The target is the regulatory protein RecX from Alicyclobacillaceae, and the sequence shown may be one domain of it: MSKIVDLRPSRKSTSFIEVECANGCIFRLLIQDVADLQLKLGQTIDETVLRDLRASESRALAWDAALRKLSRRSHTTQEMRQFLRGKEFSHDATEWVIEKFTEMKLLDDDALVADYIQRRQALQSKRALQYRLAQRGVNRGQIQKALSEFNDELAARALAEKYCRQRSLDHSLASQRKLLMYLQRKGFDYDICLRVAILDNDWDEPII

The binder is a minibinder of 77 residues, which started from this sequence: MNEEKIRLERLIDYLLEILKILLRFLAETEKRLGNSDNREERKQDRKRLKELKKIIRKIYEEIVEPIKQIEEIEKRR

In silico complex, binder last:
Amino acid sequence: MSKIVDLRPSRKSTSFIEVECANGCIFRLLIQDVADLQLKLGQTIDETVLRDLRASESRALAWDAALRKLSRRSHTTQEMRQFLRGKEFSHDATEWVIEKFTEMKLLDDDALVADYIQRRQALQSKRALQYRLAQRGVNRGQIQKALSEFNDELAARALAEKYCRQRSLDHSLASQRKLLMYLQRKGFDYDICLRVAILDNDWDEPII
Amino acid sequence: MNEEKIRLERLIDYLLEILKILLRFLAETEKRLGNSDNREERKQDRKRLKELKKIIRKIYEEIVEPIKQIEEIEKRR
């Protein structure tokens, strides 16, 4: 058994306290873990305390890396998992951090997906959103649920209006063809493309 | 709702909890320093106070950035 001879803030990260034992061992622990374990100078480290210190240390580096990543932008749980495993953190440390950050709402895939769609609902088709969310590691069920009420025709009309305005398109057949091709490239189904580019552009004013 | 703003608010909440813990460590160290007659213990406690005050200031400064980002998000709306 050994004693704690020093508890000091780490110079490497604001997340850590270094716990030094009389035998020369140094553990880097999260500040909250030092508080939770109630570690104090002169405390004797028995086998239970030693086990807790090792477990806390093994997770602390993964926690710090994940927190820094999230301070920059939002991530899905899969993006975070890939990041932590790419840093070669263990499976156990990775999943523990993901679980804790989900409990804290620092990771929230449903909220992220809803916000992603809301910001892009007038910019992308349903098919494009499905593809991009899948690339971010969102599972198919979450994507299908989040897009169940997505109005693809409304998105197509918003894109068409913007495209026509930016290119000063009239109602001519040539302009309808350009708009049709644009909507197809954006990933809309053919019936929506035809309705928006052709049928709804059939006005009483044939020439501008 | 803006998920980015919510994430930043949760980050601020976490950092405030960390500051609360560090302020308690600071208070405990101040109390220990006031009660100790041992010269080496007093020297170690003075060093610890300086280190704690430094990290508390750093974490406080880290809270400023997400506050600024929230203000920028609110301007865009």

Every structure and every outcome described here was computed, not measured, so the rankings reflect predicted interfaces and whether any design really binds is unknown.

The first mutant carried M1P, Y14I and I18M, all at or near the start of the binder's helix 1. Its predicted binding was far weaker than that of the starting design, which was kept. Binder Tyr14 had hydrogen-bonded to target Gln32 and Trp63 and lain against Leu67 and Met104, while Ile18 touched Ile31 and Gln32 and Met1 only grazed Asp115 and Gln118. The mutant could not be placed reliably on the target, so it offered no new contacts to read. Isoleucine cannot form a side-chain hydrogen bond, which may have contributed, but the substitutions were not separated.

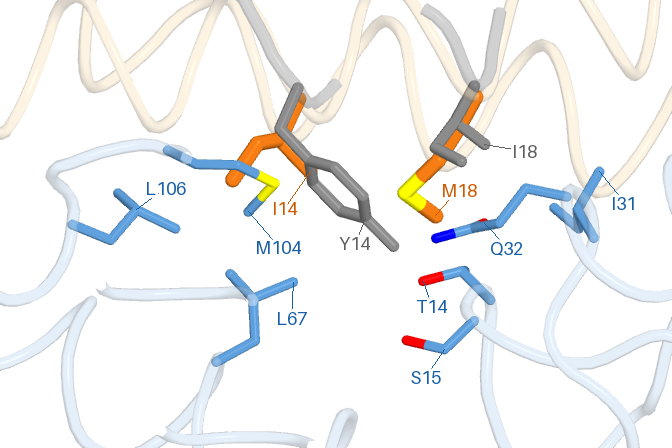
Close-up of Y14I and I18M, with the old side chains in gray, the new ones in orange and target residues, including Gln32, Leu67 and Met104, in blue. Only one of the repeated predictions is pictured each time, with dashes for its possible hydrogen bonds; the text goes by what most predictions agree on, which may be fewer bonds.

The next mutant combined L22A in helix 1 with I55Y and E74Q in helix 2. The modelled interface improved greatly, and all three substitutions were carried forward. Ile55 had rested on target Pro9 and Thr14; Tyr55 kept both, reached Ile17 and Ile31, and hydrogen-bonded to the backbone of Thr14. Ala22 merely grazed Ile31, where Leu22 had made fuller contact, and residue 74 had no steady target contact before or after. Nearby, binder Phe25 gained contact with Ile31, and Arg48 exchanged its hydrogen bond to the backbone of Leu7 for one to that of Val5. The larger, partly polar tyrosine probably suited this mixed surface, though the gain belongs to the set.

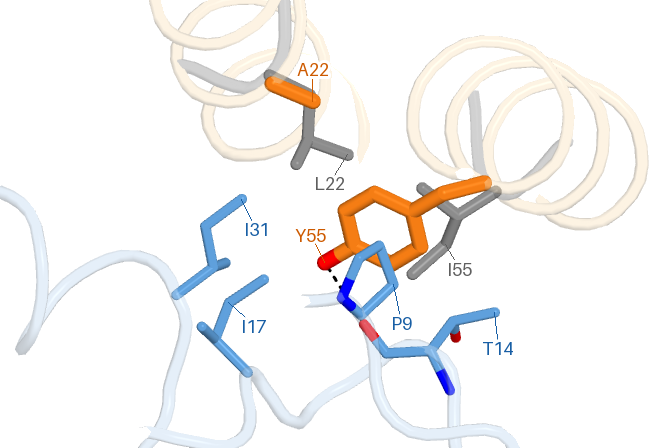
Close-up of I55Y and L22A near target residues Pro9, Thr14, Ile17 and Ile31.

E3K, E28R and E51L were then introduced together, the first two in helix 1 and the third in helix 2. This mutant was predicted to bind far worse than the best design so far, so none was kept. Glu3 had hydrogen-bonded to target Ser74; Lys3 stayed against Ser74, Ala111, Leu112 and Asp115 without that bond. Glu28 had formed a salt bridge with target Lys40, whereas Arg28 only skimmed Leu39 and Lys40. Residue 51 grazed Pro9 either way, and Tyr14 lost its contacts with Gln32. Placing arginine beside a target lysine probably replaced attraction with repulsion, but the loss cannot be pinned on one substitution.

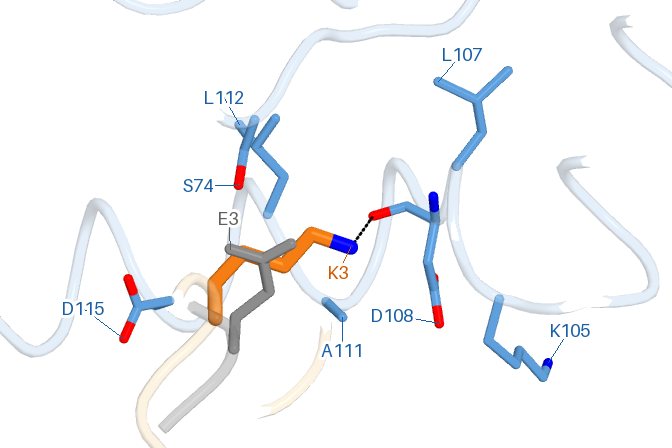
Close-up of E3K with target residues Ser74, Ala111, Leu112 and Asp115 among those drawn.

Another mutant carried E28I in helix 1, with R48H and E51S in helix 2. The modelled interface deteriorated severely, and the best design so far stood. Arg48 had paired with target Asp6, hydrogen-bonded to the backbone of Val5 and lain along Leu41; His48 did little more than brush Leu7. Ile28 lost the salt bridge to Lys40 and found no steady contact, while Ser51 still sat only loosely by Pro9. Further along helix 1, Tyr14 again lost Gln32. Histidine is shorter than arginine and less reliably charged, a likely handicap beside Asp6, although E28I may have shared in the damage.

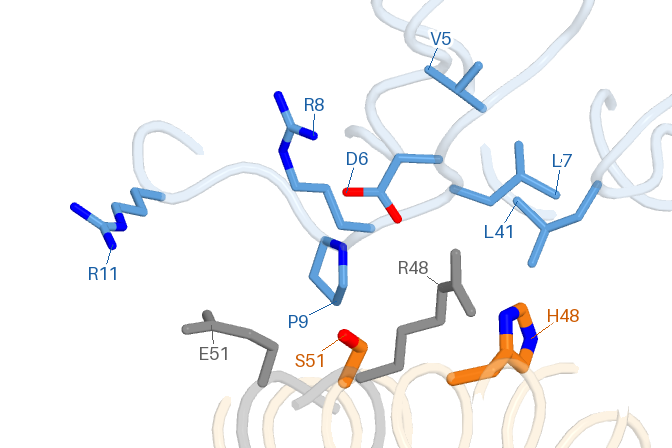
Close-up of R48H and E51S with target residues including Val5, Asp6, Leu7, Pro9 and Leu41.

R7Q and Y14E in helix 1 were tried with I59L in helix 2. Predicted binding was far weaker, and nothing was carried forward. Arg7 had hydrogen-bonded to target Ser74 and to the backbone of Leu70 while lying against Arg73, and Tyr14 had held its place by Gln32, Trp63, Leu67 and Met104. Ile59 had touched Thr14 only lightly. No dependable placement remained for the mutant. A negative charge at position 14 would be poorly matched to the largely nonpolar surroundings of Trp63, Leu67 and Met104, a plausible reason for part of the loss.

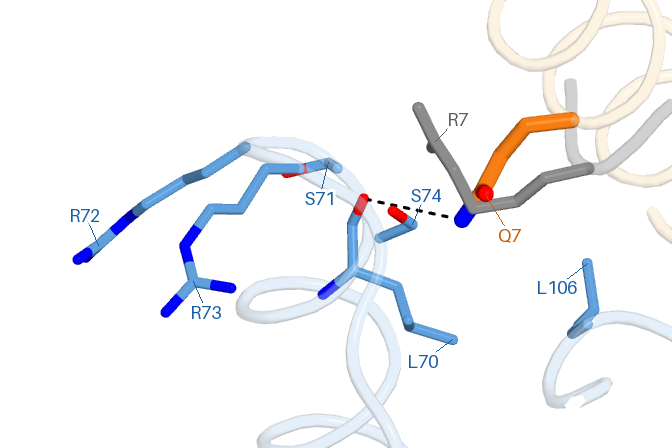
Close-up of R7Q with target residues Leu70, Arg73 and Ser74 among those drawn.

R7A tested the same helix 1 position alone. The mutant was predicted to bind far worse than the best design so far, which was retained. Arginine had joined the target's Leu70 backbone, Arg73 and Ser74, all around the end of a target helix and the loop that follows. With alanine, the model no longer settled on a trustworthy arrangement. Because this was the only substitution, the predicted loss can be assigned to it; alanine is probably too small and nonpolar to replace what arginine supplied.

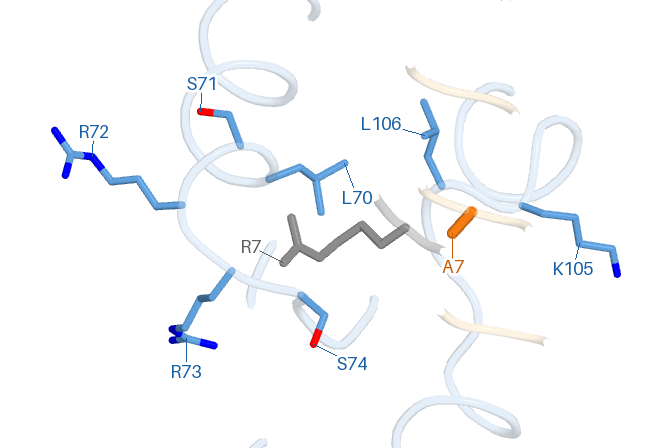
Close-up of R7A with the surrounding target residues, including Leu70, Arg73, Ser74 and Lys105.

E71K changed a residue toward the end of helix 2. Predicted binding was stronger, a plain improvement, and Lys71 was carried forward. Neither the glutamate nor the lysine had a steady contact with the target. The substitution reversed a charge, but the contacts do not explain why that helped.

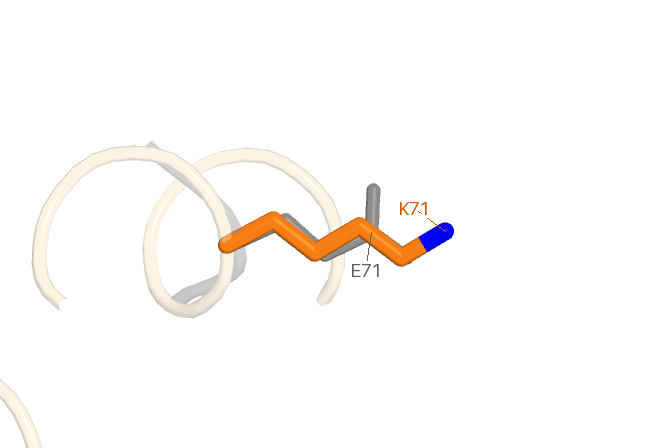
Close-up of E71K, where no target residue is close enough to be drawn.

E40K made the same kind of charge reversal near the start of helix 2. Predicted binding was essentially unchanged, and Glu40 was kept. This position also lacked steady target contact before and after. The contacts offer no reason for the different results at positions 40 and 71.

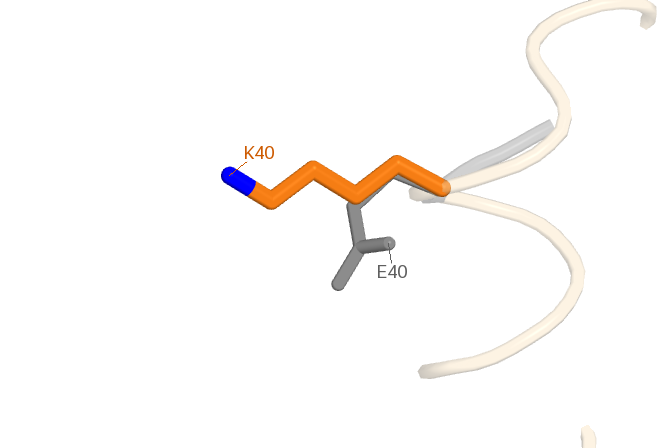
Close-up of E40K, with no target residue near enough to be shown.

Y14T replaced the helix 1 tyrosine on its own. The mutant was predicted to bind worse, a clear but not extreme decline, and Tyr14 remained in the best design so far. Thr14 still lay against target Trp63 and Met104, but the hydrogen bonds to Gln32 and Trp63 disappeared, as did contact with Leu67. Ile21 also lost contact with Ala35. Threonine is smaller and has no aromatic ring, so it probably filled this site less well.

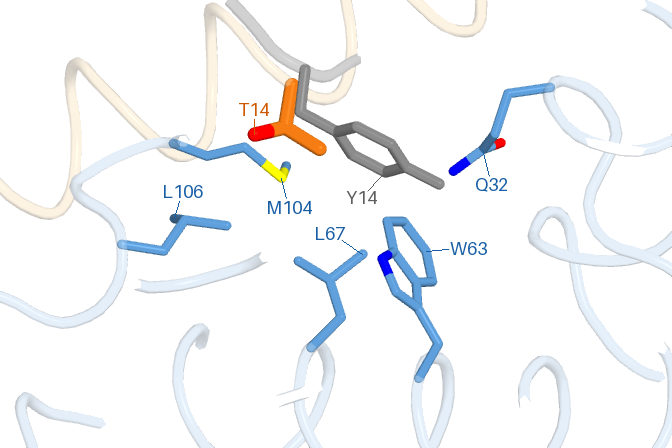
Close-up of Y14T beside target residues Gln32, Trp63, Leu67 and Met104.

I59R put a long, charged side chain on helix 2. The modelled interface scarcely changed in quality, and the substitution was not kept. Ile59 had only grazed target Thr14, whereas Arg59 hydrogen-bonded to its backbone. In the same model, however, Tyr55 lost its own contacts with Thr14, and Arg48 lost its hydrogen bond to the backbone of Val5. The new bond was probably offset by these losses.

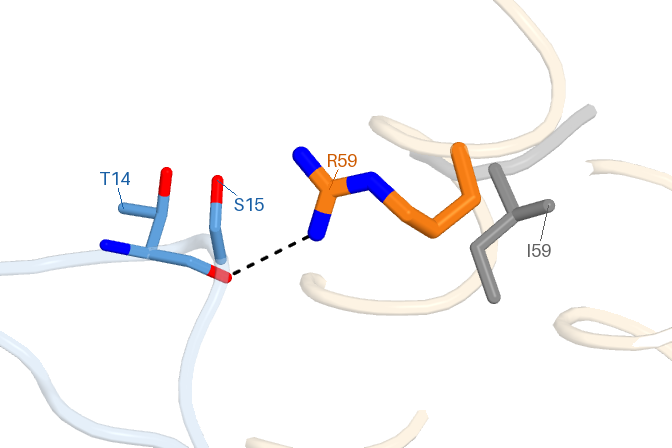
Close-up of I59R near target residues Thr14 and Ser15.

R10T, L11Y and F25L were made together along helix 1. Predicted binding fell sharply, and all three were left behind. Arg10 had rested on target Lys105 and Leu106; Thr10 met Met104 and Leu106. Tyr11 kept Leu11's neighbors, Leu67 and Ser71. Phe25 had covered Ile31, Val34 and Ala35, but Leu25 retained only Ile31. The smaller, nonaromatic leucine may have left part of that nonpolar patch uncovered, though the shared result does not isolate it.

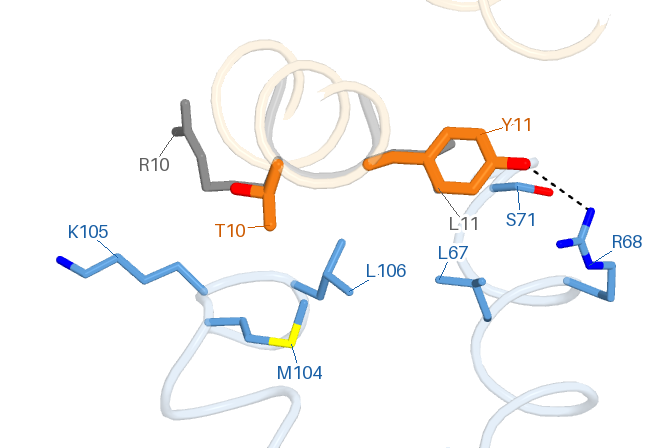
Close-up of L11Y and R10T with target residues including Leu67, Ser71, Met104, Lys105 and Leu106.

Another set joined R7Y and I21M in helix 1 to Y55N in helix 2. This mutant was predicted to bind far worse than the best design so far, and none of it was adopted. Arg7 had engaged Leu70, Arg73 and Ser74; Ile21 had lain against Ile31, Gln32 and Ala35; and Tyr55 had spanned Pro9, Thr14, Ile17 and Ile31. The model gave no reliable placement for their replacements. Tyrosine lacks arginine's charge and asparagine lacks tyrosine's ring, so either could have hurt, but their effects cannot be divided.

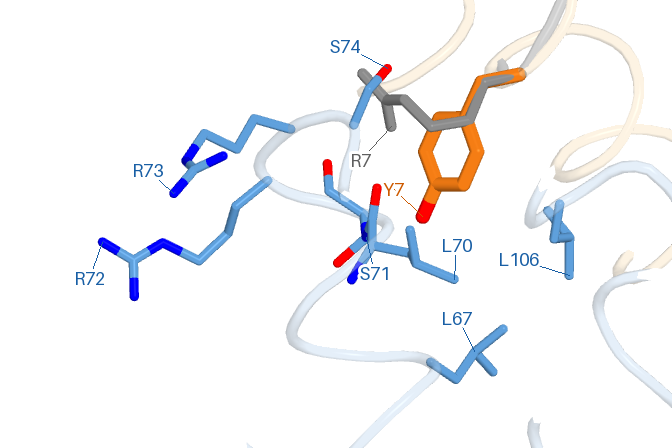
Close-up of R7Y, with the variant laid onto the earlier design's pose, near target residues Leu70, Arg73 and Ser74.

K58R kept a positive charge on helix 2. Predicted binding was about the same, and Lys58 stayed. Lysine had grazed target Thr14; arginine made firmer contact there and hydrogen-bonded to the backbone of Ser10. These additions brought no appreciable predicted benefit, and the contacts do not show why.

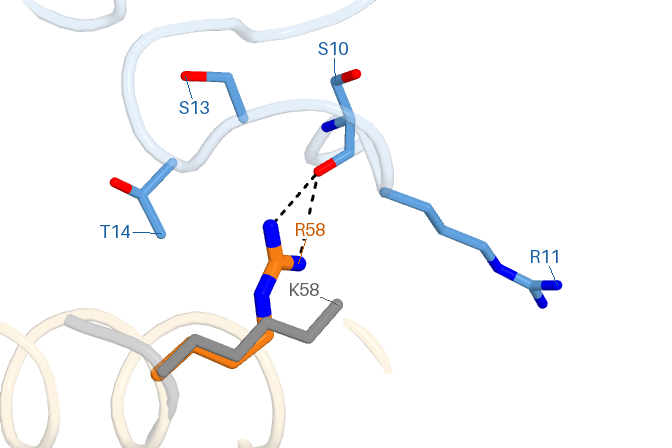
Close-up of K58R with target residues Ser10, Arg11, Ser13 and Thr14.

E4W placed a large aromatic side chain near the start of helix 1. The mutant was level with the best design so far in predicted binding, and Glu4 was retained. Glutamate had made only slight contact with target Ser74 and Arg119, while Trp4 spread over Ser71, Arg72, Arg73 and Ser74. Arg7 meanwhile gave up its hydrogen bonds to Ser74 and the backbone of Leu70, turning to the backbone of Lys105 and to Leu106. Trp4's added contact was probably balanced by this rearrangement.

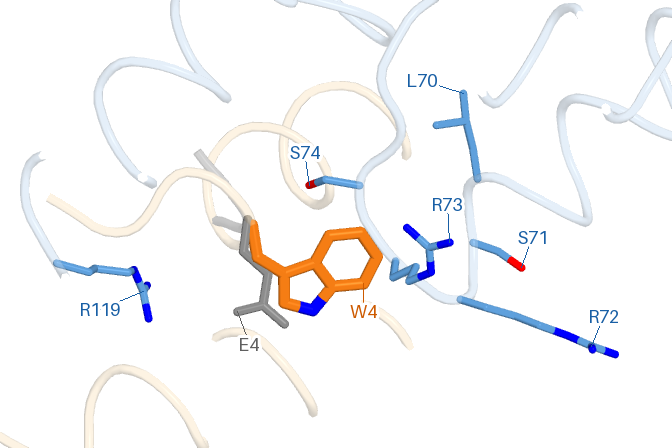
Close-up of E4W with target residues including Ser71, Arg72, Arg73, Ser74 and Arg119.

E3W changed the neighboring helix 1 residue. The modelled interface neither improved nor deteriorated appreciably, so Glu3 remained. Trp3 kept contact with target Ala111, Leu112 and Asp115 and extended to Leu106, Leu107 and Asp108, but Glu3's hydrogen bond to Ser74 was lost, as was Arg7's. Broader contact from the large tryptophan probably compensated for the lost polar interactions.

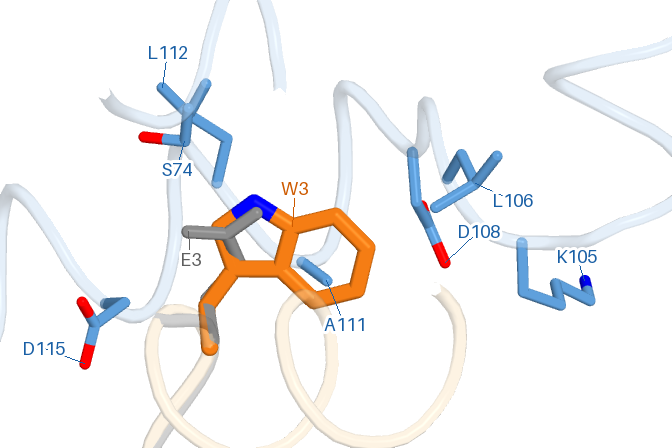
Close-up of E3W with target residues Ser74, Leu106, Ala111, Leu112 and Asp115 among those drawn.

Y55K tested the helix 2 tyrosine alone. Predicted binding became far weaker, and Tyr55 was kept. Lys55 still touched target Pro9 and hydrogen-bonded to the backbone of Ser13, Thr14 and Phe16, yet contact with Ile17 and Ile31 vanished. Phe25 also lost Ala35, and Arg48 lost Leu41 and the Val5 backbone. Lysine has no aromatic ring to cover the nonpolar residues, and its hydrogen bonds apparently did not make up for that.

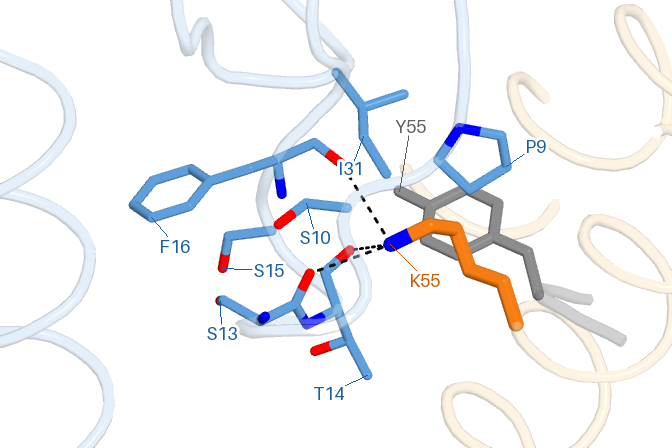
Close-up of Y55K with target residues including Pro9, Ser13, Thr14, Phe16 and Ile31.

Y14T returned in a mutant that also carried D45F and L52R in helix 2. It was predicted to bind far worse than the best design so far, and no substitution was kept. Thr14 again held Trp63 and Met104 but lost Gln32 and Leu67. Residue 45 had no steady target contact in either form. Leu52 had lain on target Pro9; Arg52 instead hydrogen-bonded to the backbone of Leu7. Y14T alone had caused a smaller predicted decline, so the added substitutions probably deepened it, without showing which was responsible.

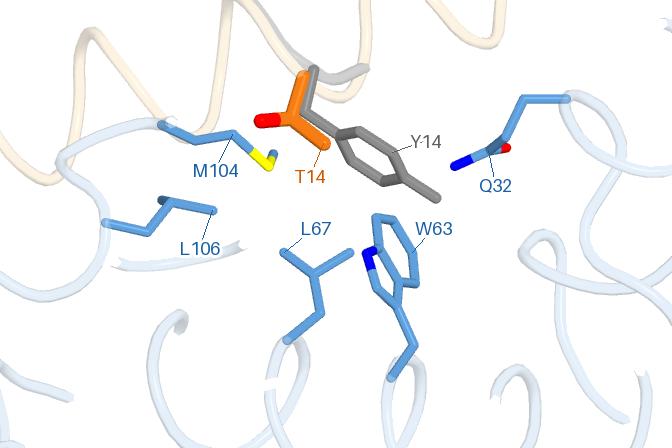
Close-up of Y14T with target residues Gln32, Trp63, Leu67, Met104 and Leu106.

The overall best was therefore the E71K mutant, carrying L22A, I55Y, E71K and E74Q relative to the start, with far stronger predicted binding than the starting design: MNEEKIRLERLIDYLLEILKIALRFLAETEKRLGNSDNREERKQDRKRLKELKKYIRKIYEEIVEPIKQIKEIQKRR

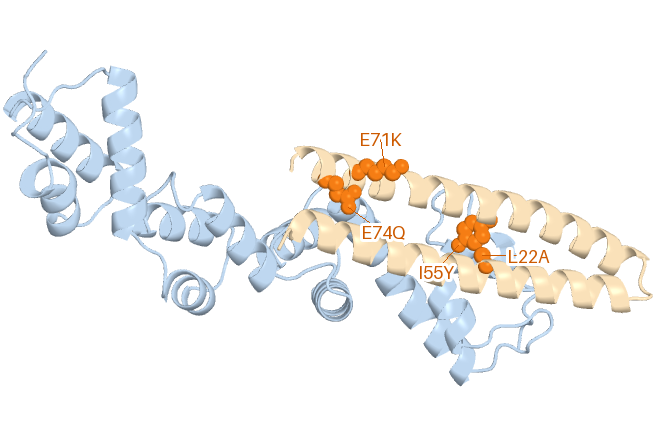
The whole final complex, with the target in pale blue, the binder in pale orange and the side chains that differ from the start as orange spheres.

For this target, the predictions favor a binder that holds a few demanding positions with well-matched side chains. On helix 1, position 7 wants arginine near target Leu70, Arg73 and Ser74; alanine alone was severely unfavorable. Position 14 wants tyrosine, which combines an aromatic surface for Trp63, Leu67 and Met104 with hydrogen bonding to Gln32 and Trp63. On helix 2, position 55 favors tyrosine across Pro9, Thr14, Ile17 and Ile31, and lysine there should be avoided.

Other preferences are less certain because the substitutions came in groups: phenylalanine at 25 against Ile31, Val34 and Ala35, glutamate at 28 facing Lys40, arginine at 48 beside Asp6, and leucine at 52 on Pro9. Positions 3 and 4 accepted either glutamate or tryptophan, and 58 and 59 accepted arginine, without a clear predicted gain. Lysine at 71 was favored for reasons the contacts do not reveal. More broadly, a new hydrogen bond or a larger contact area was no guarantee of a better prediction, particularly when neighboring contacts were lost.